# Fitting a minibinder to an archaeal IrrE N-terminal-like domain

How can a small protein cover an oily surface while accommodating the charged groups around it? That is the problem at this site on an archaeal IrrE N-terminal-like domain-containing protein, where helices display aliphatic and aromatic side chains beside acidic and basic ones.

Target sequence: MTISEIKKGVKRTLLAGTIAYSTLFATDILSNYALEEIKSQRELEEIVHEEATTLGMDPEIIKCELLNELAGESIYGGDLKNQYIYIGGLLANRKIVRHELYHIYDKHCDHDTKTKAELNYWFIEEPKAIIYSLTGLKL

Starting minibinder, 76 residues: DEERELVERIAKIYERAVKKLEEESEDNPAAAFLLSLLEAAFSPLAERFKQGKGISVSYLKRYEFIFKLADFFASL

Computed backbone of the complex, before any changes:
């Protein structure tokens, strides 16, 4: 196998990986168009309670806020009594709630609370949360 | 501001990736497919800005990540 053949094989592998990640992220983004918008703080609280219960989490420690901007965030700390979810914008929906709850469930670190490489976030934590939000699979 | 700077950076990466992929797509169906995915992903972002609505920095970073991956591929 020549160096040229090795470089071609590496390029094909990187292409396949890029397409897989892009398809996953595009599916995640585009699916928001098909989902029912959360319209009130009360509705958000009900959905968070339901989805946290489904994950086996204590819904009483999950706090959430419906924002006027497009947002999907969770704040997690190992010693925090409460966990926080911020959901907002025209794309606020149950899938985004599932996504953010999974970050808490699987103990994905907030960059501010624990120093982790961004590679772990983008290649492991985020894909896991996307897959759970779309399919219910816990990887 | 931080939102504007990030949006401008995302648009630059997007334009660069699309240009490269268009050139490659004539001979590469996978490049044509990736181009279609990028266009589909960009459309909701563009619509949000037309409406004058804010977008969180954390959500914008998802677009930046996707477009950086595509630009990296197109540079090989």
């Amino acid at each position: 196998m020549t160096i040229s053949e090795i470089k071609k094989g590496v390029k094909r592998t990187l292409l396949a990986g890029t397409i897989a990640y892009s398809t996953l992220f595009a599916t995640d983004i585009l699916s928001n168009y098909a989902l029912e918008e959360i319209k009130s703080q009360r509705e958000l609280e009900e959905i968070v309670h339901e989805e946290a219960t489904t994950l086996g989490m204590d819904p009483e420690i999950i706090k959430c806020e419906l924002l006027n901007e497009l947002a999907g965030e969770s704040i997690y700390g190992g010693d925090l009594k409460n966990q926080y979810i911020y959901i907002g914008g025209l794309l606020a929906n149950r899938k985004i709630v599932r996504h953010e709850l999974y970050h808490i469930y699987d103990k994905h670190c907030d960059h501010d609370t624990k120093t982790k490489a961004e590679l772990n976030y983008w290649f492991i934590e985020e894909p896991k949360a996307i897959i759970y939000s779309l399919t219910g699979l816990k990887l | 501001d931080e939102e504007r700077e990030l949006v401008e950076r995302i648009a630059k990466i997007y334009e660069r990736a699309v240009k490269k992929l268009e050139e490659e797509s004539e001979d590469n169906p996978a490049a044509a497919f990736l181009l279609s995915l990028l266009e589909a992903a960009f459309s909701p972002l563009a619509e949000r800005f037309k409406q004058g609505k804010g977008i969180s920095v954390s959500y914008l970073k998802r677009y930046e990540f996707i477009f950086k991956l595509a630009d990296f591929f197109a540079s090989l």

All structures and binding outcomes here are computer predictions, not measurements. Each trial makes substitutions in the binder and is compared with the best design so far. Target residues are always identified as such.

## Trial 1: A30Y + F65W

What do larger side chains on helices 2 and 3 do?

Result: A30Y + F65W is predicted to bind more weakly. Originally, A30 touches target L15, and F65 meets target Y21, W122 and F123. The variant cannot be placed reliably, so crowding is only a possible cause.

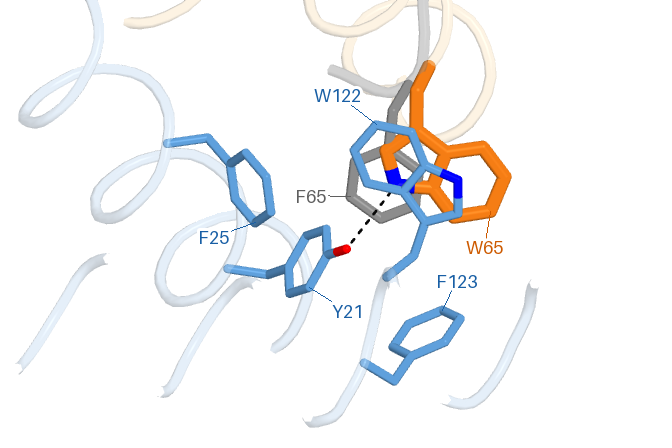
F65W beside target Y21, F25, W122 and F123, with the old side chain gray, the new one orange and target residues blue. Here and below, any dashes link polar atoms that lie close in one sampled model; a bond that most other predictions lack is treated as absent in the text.

## Trial 2: E47D + S56D

Do positions without lasting target contacts matter?

Result: E47D + S56D brings a large predicted loss and an uncertain binding mode. Neither E47 in helix 2 nor S56 in a loop has a steady partner beforehand, so contacts do not explain this.

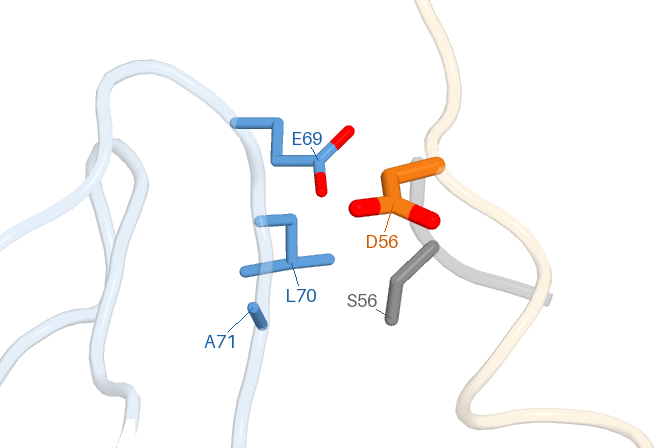
S56D, overlaid on the earlier pose, near target E69, L70 and A71.

## Trial 3: P44A + Y59F

What if helix 2 loses a proline and helix 3 a hydroxyl?

Result: P44A + Y59F is predicted to bind far more tightly and is carried forward. P44 touches target L30 and Y33, while A44 retains only the latter. Position 59 trades a hydrogen bond to target N32 for packing against target I29, L90 and L91, a nonpolar patch that plausibly suits phenylalanine. This trial alone cannot divide the credit.

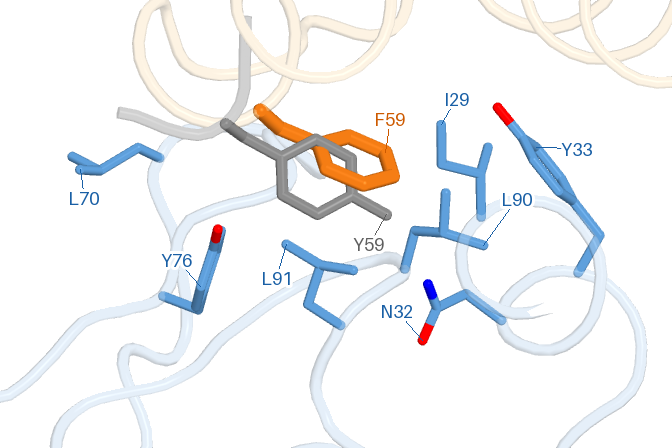
Y59F among target I29, N32, Y33, L90 and L91.

## Trial 4: A30I + L76F

How does extra nonpolar bulk fare in helix 2 and at the binder's tail?

Result: A30I + L76F is expected to be a much weaker binder. Beforehand, A30 touches target I19, while L76 meets target L14 and forms a backbone hydrogen bond with target K11. No dependable arrangement emerges, perhaps because one replacement lacks room.

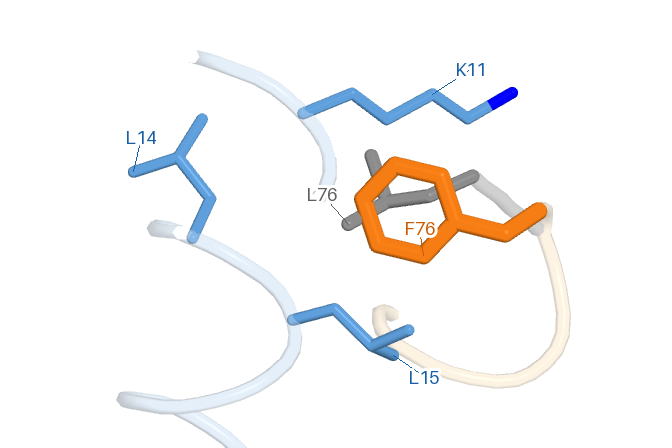
L76F beside target K11, L14 and L15.

## Trial 5: A44P

What happens when proline returns with F59 in place?

Result: Predicted binding is weaker with A44P. Both residues touch target Y33, but other helix 2 contacts rearrange, and A40 loses target L30. Proline lacks a backbone amide hydrogen and may distort the helix.

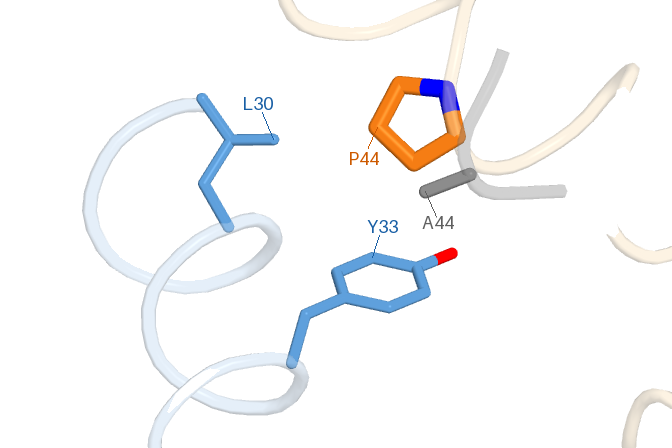
A44P beside target L30 and Y33.

## Trial 6: I66F

Does a ring suit the middle of helix 3?

Result: I66F is a predicted gain and joins the best design so far. Where I66 touches target F25, F66 reaches target S22, A26 and I29, possibly filling space above the small serine and alanine. Binder R48 also gains a salt bridge to target E37.

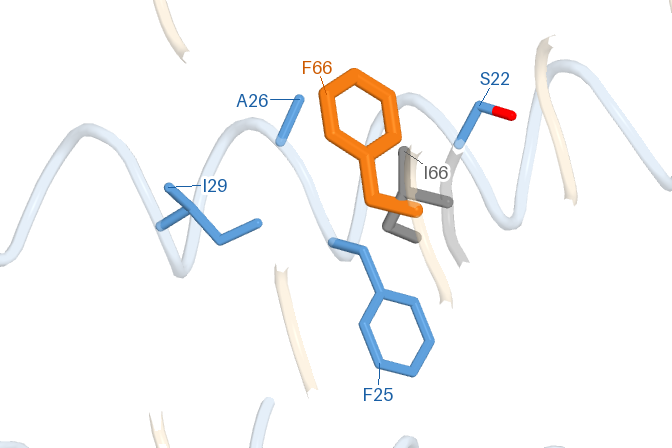
I66F against target S22, F25, A26 and I29.

## Trial 7: L69M + F73M

How do flexible methionines perform farther along helix 3?

Result: L69M + F73M is predicted to be damaging. Position 69 keeps target Y21, while position 73 keeps target L15 and T18 but loses target I19. R48 also loses its bridge to target E37. Methionine may cover this surface less fully, though neither substitution is tested alone.

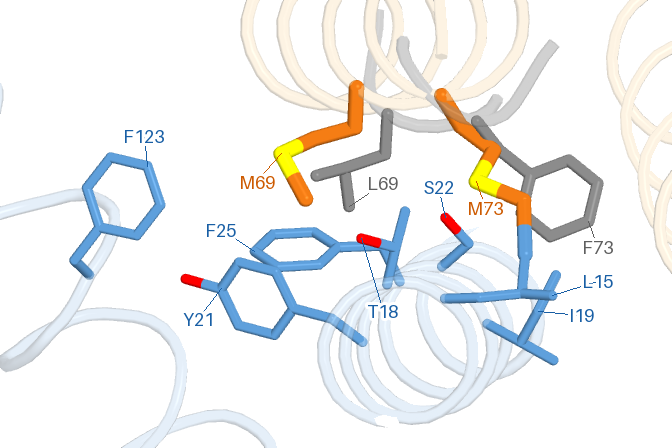
L69M + F73M near target L15, T18, I19 and Y21.

## Trial 8: L69I + F73I

What about isoleucines at the same positions?

Result: With L69I + F73I, predicted binding is much weaker. I69 still touches target Y21, and position 73 exchanges target I19 for target L14. Elsewhere, K61 loses target W122. Both replacements remain oily, suggesting that shape matters too.

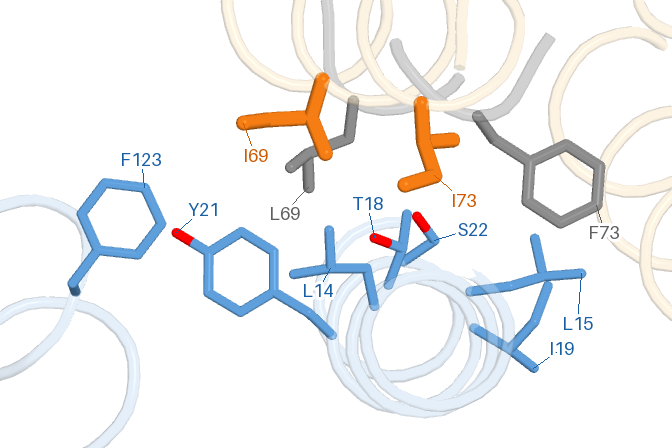
L69I + F73I near target L14, L15, T18, I19 and Y21.

## Trial 9: S56D

What does the loop aspartate do by itself?

Result: S56D alone causes a large predicted loss. S56 only grazes target L70 and G72, and the variant has no trustworthy placement. Repulsion from nearby target acids or an altered loop shape could be responsible, but the contacts establish neither.

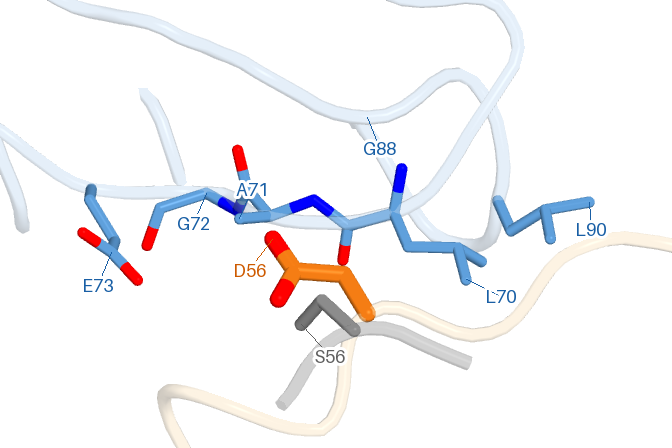
S56D, overlaid on the earlier pose, near target L70, G72, E73 and L90.

## Trial 10: F66L

Does position 66 need to be aromatic?

Result: F66L is predicted to be tolerated, with essentially no change, and F66 stays. Leucine retains target S22, A26 and I29 and adds target F25 as the binder shifts. A ring appears unnecessary. Leucine and phenylalanine both branch farther from the backbone than isoleucine, which may help them fit.

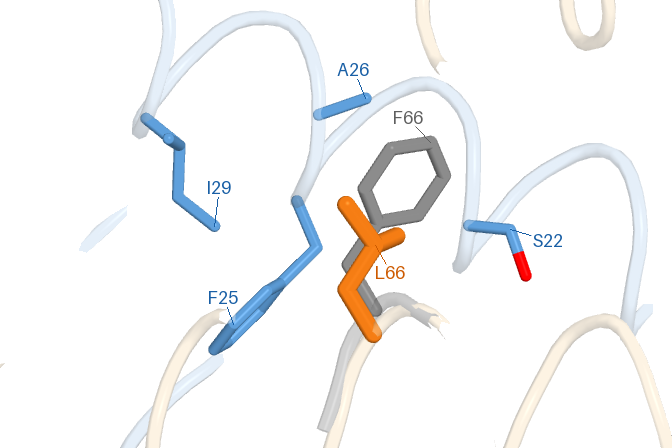
F66L against target S22, F25, A26 and I29.

## Trial 11: A41Y

What follows when a light contact on helix 2 is given a large ring?

Result: A41Y is predicted to bind far more weakly. A41 just brushes target I29 and L30, and with tyrosine no reliable complex emerges. The gap probably cannot hold a ring.

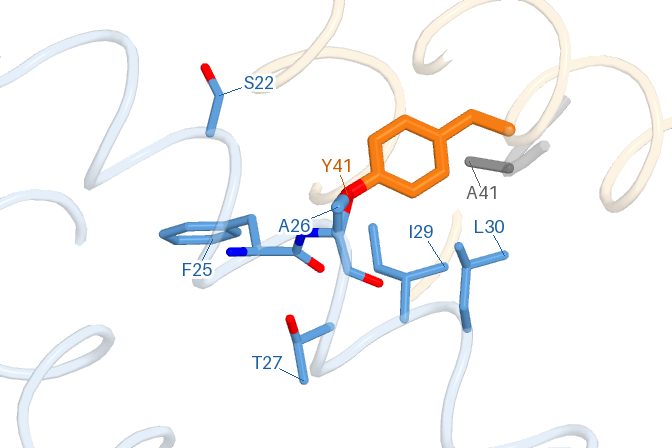
A41Y near target A26, I29 and L30.

## Trial 12: G54N + R62H

How do a loop asparagine and a helix 3 histidine fare together?

Result: G54N + R62H is expected to be a stronger binder, and both substitutions are kept. R62 forms salt bridges with target D28, E100 and E126 but lies near the like-charged target K95. H62 hydrogen-bonds to target E126 and nestles against target F25, I29 and W122. Position 54 stays peripheral, moving from target L70 and L90 toward target E69. Closer packing and less repulsion may offset the lost bridges, but the two substitutions' effects are not separated.

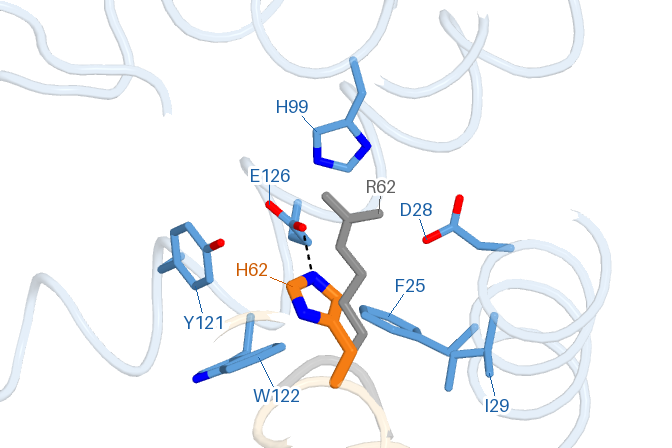
R62H among target F25, D28, I29, W122 and E126.

## Trial 13: H62K + F66L

What if two rings give way to lysine and leucine?

Result: H62K + F66L leaves predicted binding about the same and is not adopted. K62 loses histidine's contacts with target F25 and W122 but forms salt bridges to target D28 and E126. L66 keeps phenylalanine's partners. Charge pairing may compensate for lost packing.

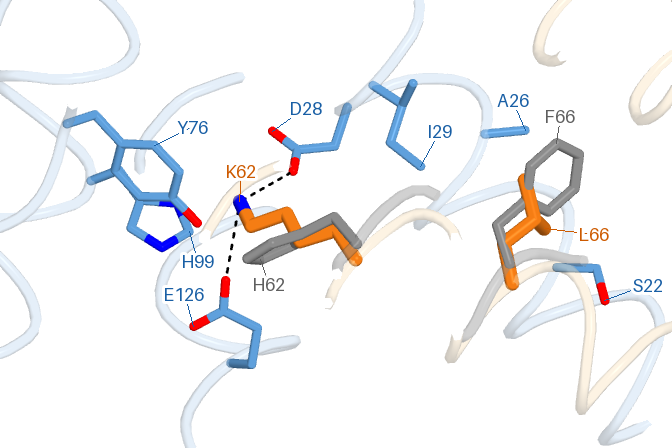
H62K + F66L near target S22, A26, D28, I29 and E126.

## Trial 14: F59V

Is a smaller nonpolar residue enough at position 59?

Result: F59V is predicted to be severely damaging. F59 spans target I29, Y33, L90 and L91, whereas valine scarcely reaches target L91. The patch appears to need a longer, broader side chain.

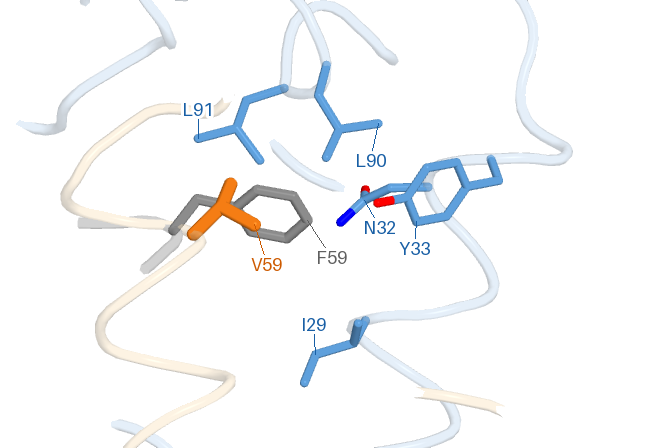
F59V among target I29, Y33, L90 and L91.

## Trial 15: L37E + F65E

How does the interface respond to a glutamate on each contacting helix?

Result: Predicted binding is far weaker for L37E + F65E, and its geometry is uncertain. Beforehand, L37 rests on target A26 and F65 on target F25, W122 and F123. Burying charge against these nonpolar groups is probably costly, at either position or both.

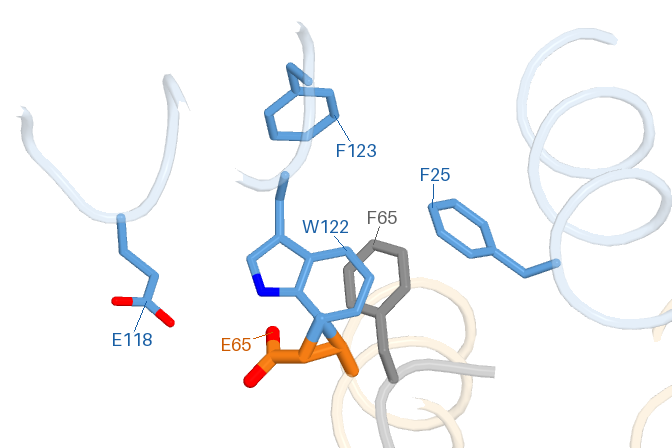
F65E near target F25, E118, W122 and F123.

## Trial 16: F66Y + L76E

What do an added hydroxyl and an acidic tail bring?

Result: F66Y + L76E gives a large predicted loss. Y66 keeps phenylalanine's contacts and adds target F25. E76 only skims target K11 and L15, losing leucine's packing on target L14 and L15 and the backbone hydrogen bond. A loosened tail, a buried hydroxyl or both could explain this.

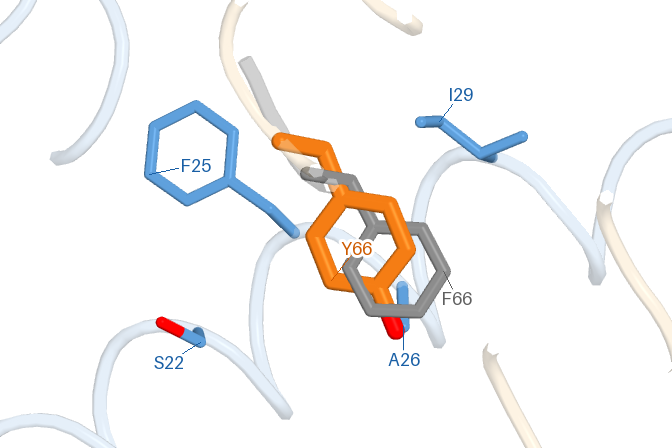
F66Y against target S22, F25, A26 and I29.

## Trial 17: H62A

Does position 62 need more than a methyl group?

Result: H62A is expected to be a much weaker binder, with no dependable placement. Alanine cannot supply histidine's hydrogen bond to target E126 and probably forfeits its packing against target F25, I29 and W122.

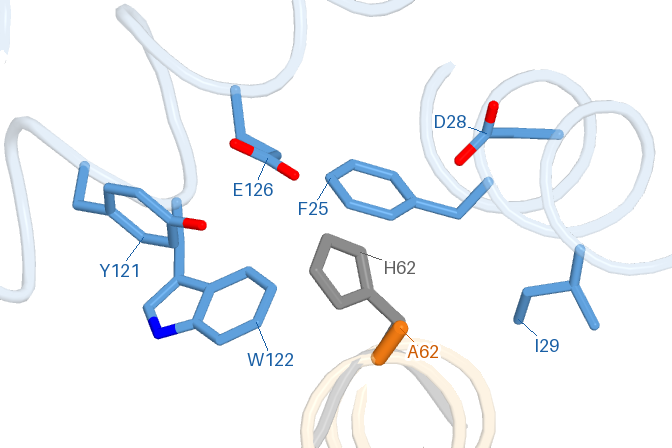
H62A, overlaid on the earlier pose, near target F25, I29, W122 and E126.

## What this target wants from a binder

The best design overall comes from trial 12. It carries P44A + G54N + Y59F + R62H + I66F and is predicted to bind far more tightly than the start, through a confidently modelled interface.

Final sequence: DEERELVERIAKIYERAVKKLEEESEDNPAAAFLLSLLEAAFSALAERFKQGKNISVSFLKHYEFFFKLADFFASL

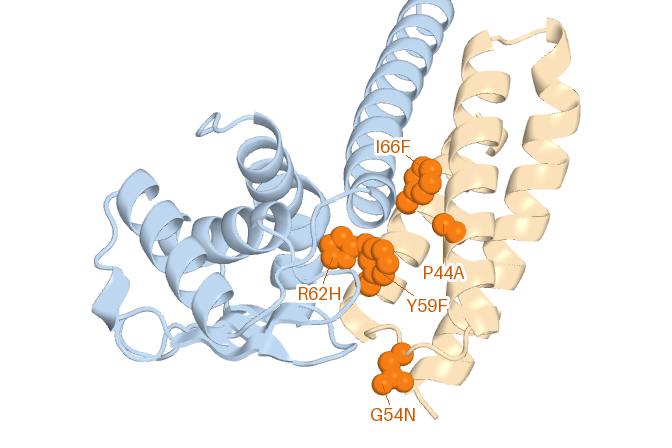
The final complex, with the target pale blue, the binder pale orange and side chains that differ from the start as orange spheres.

Binder helix 3 carries most of the interface. The predictions favor phenylalanine at 59 against target I29, Y33, L90 and L91, and phenylalanine or leucine at 66 over target S22 and A26. At 62 they favor a polar side chain that reaches target E126, such as histidine or lysine. They also support keeping the nonpolar L37, F65, L69, F73 and L76, although that evidence comes only from paired substitutions.

On helix 2, the predictions favor alanine at 41 and 44. They argue against tyrosine at 41, proline at 44, aspartate at 56, small side chains at 59 or 62 and, less certainly, acids in place of the nonpolar contacts.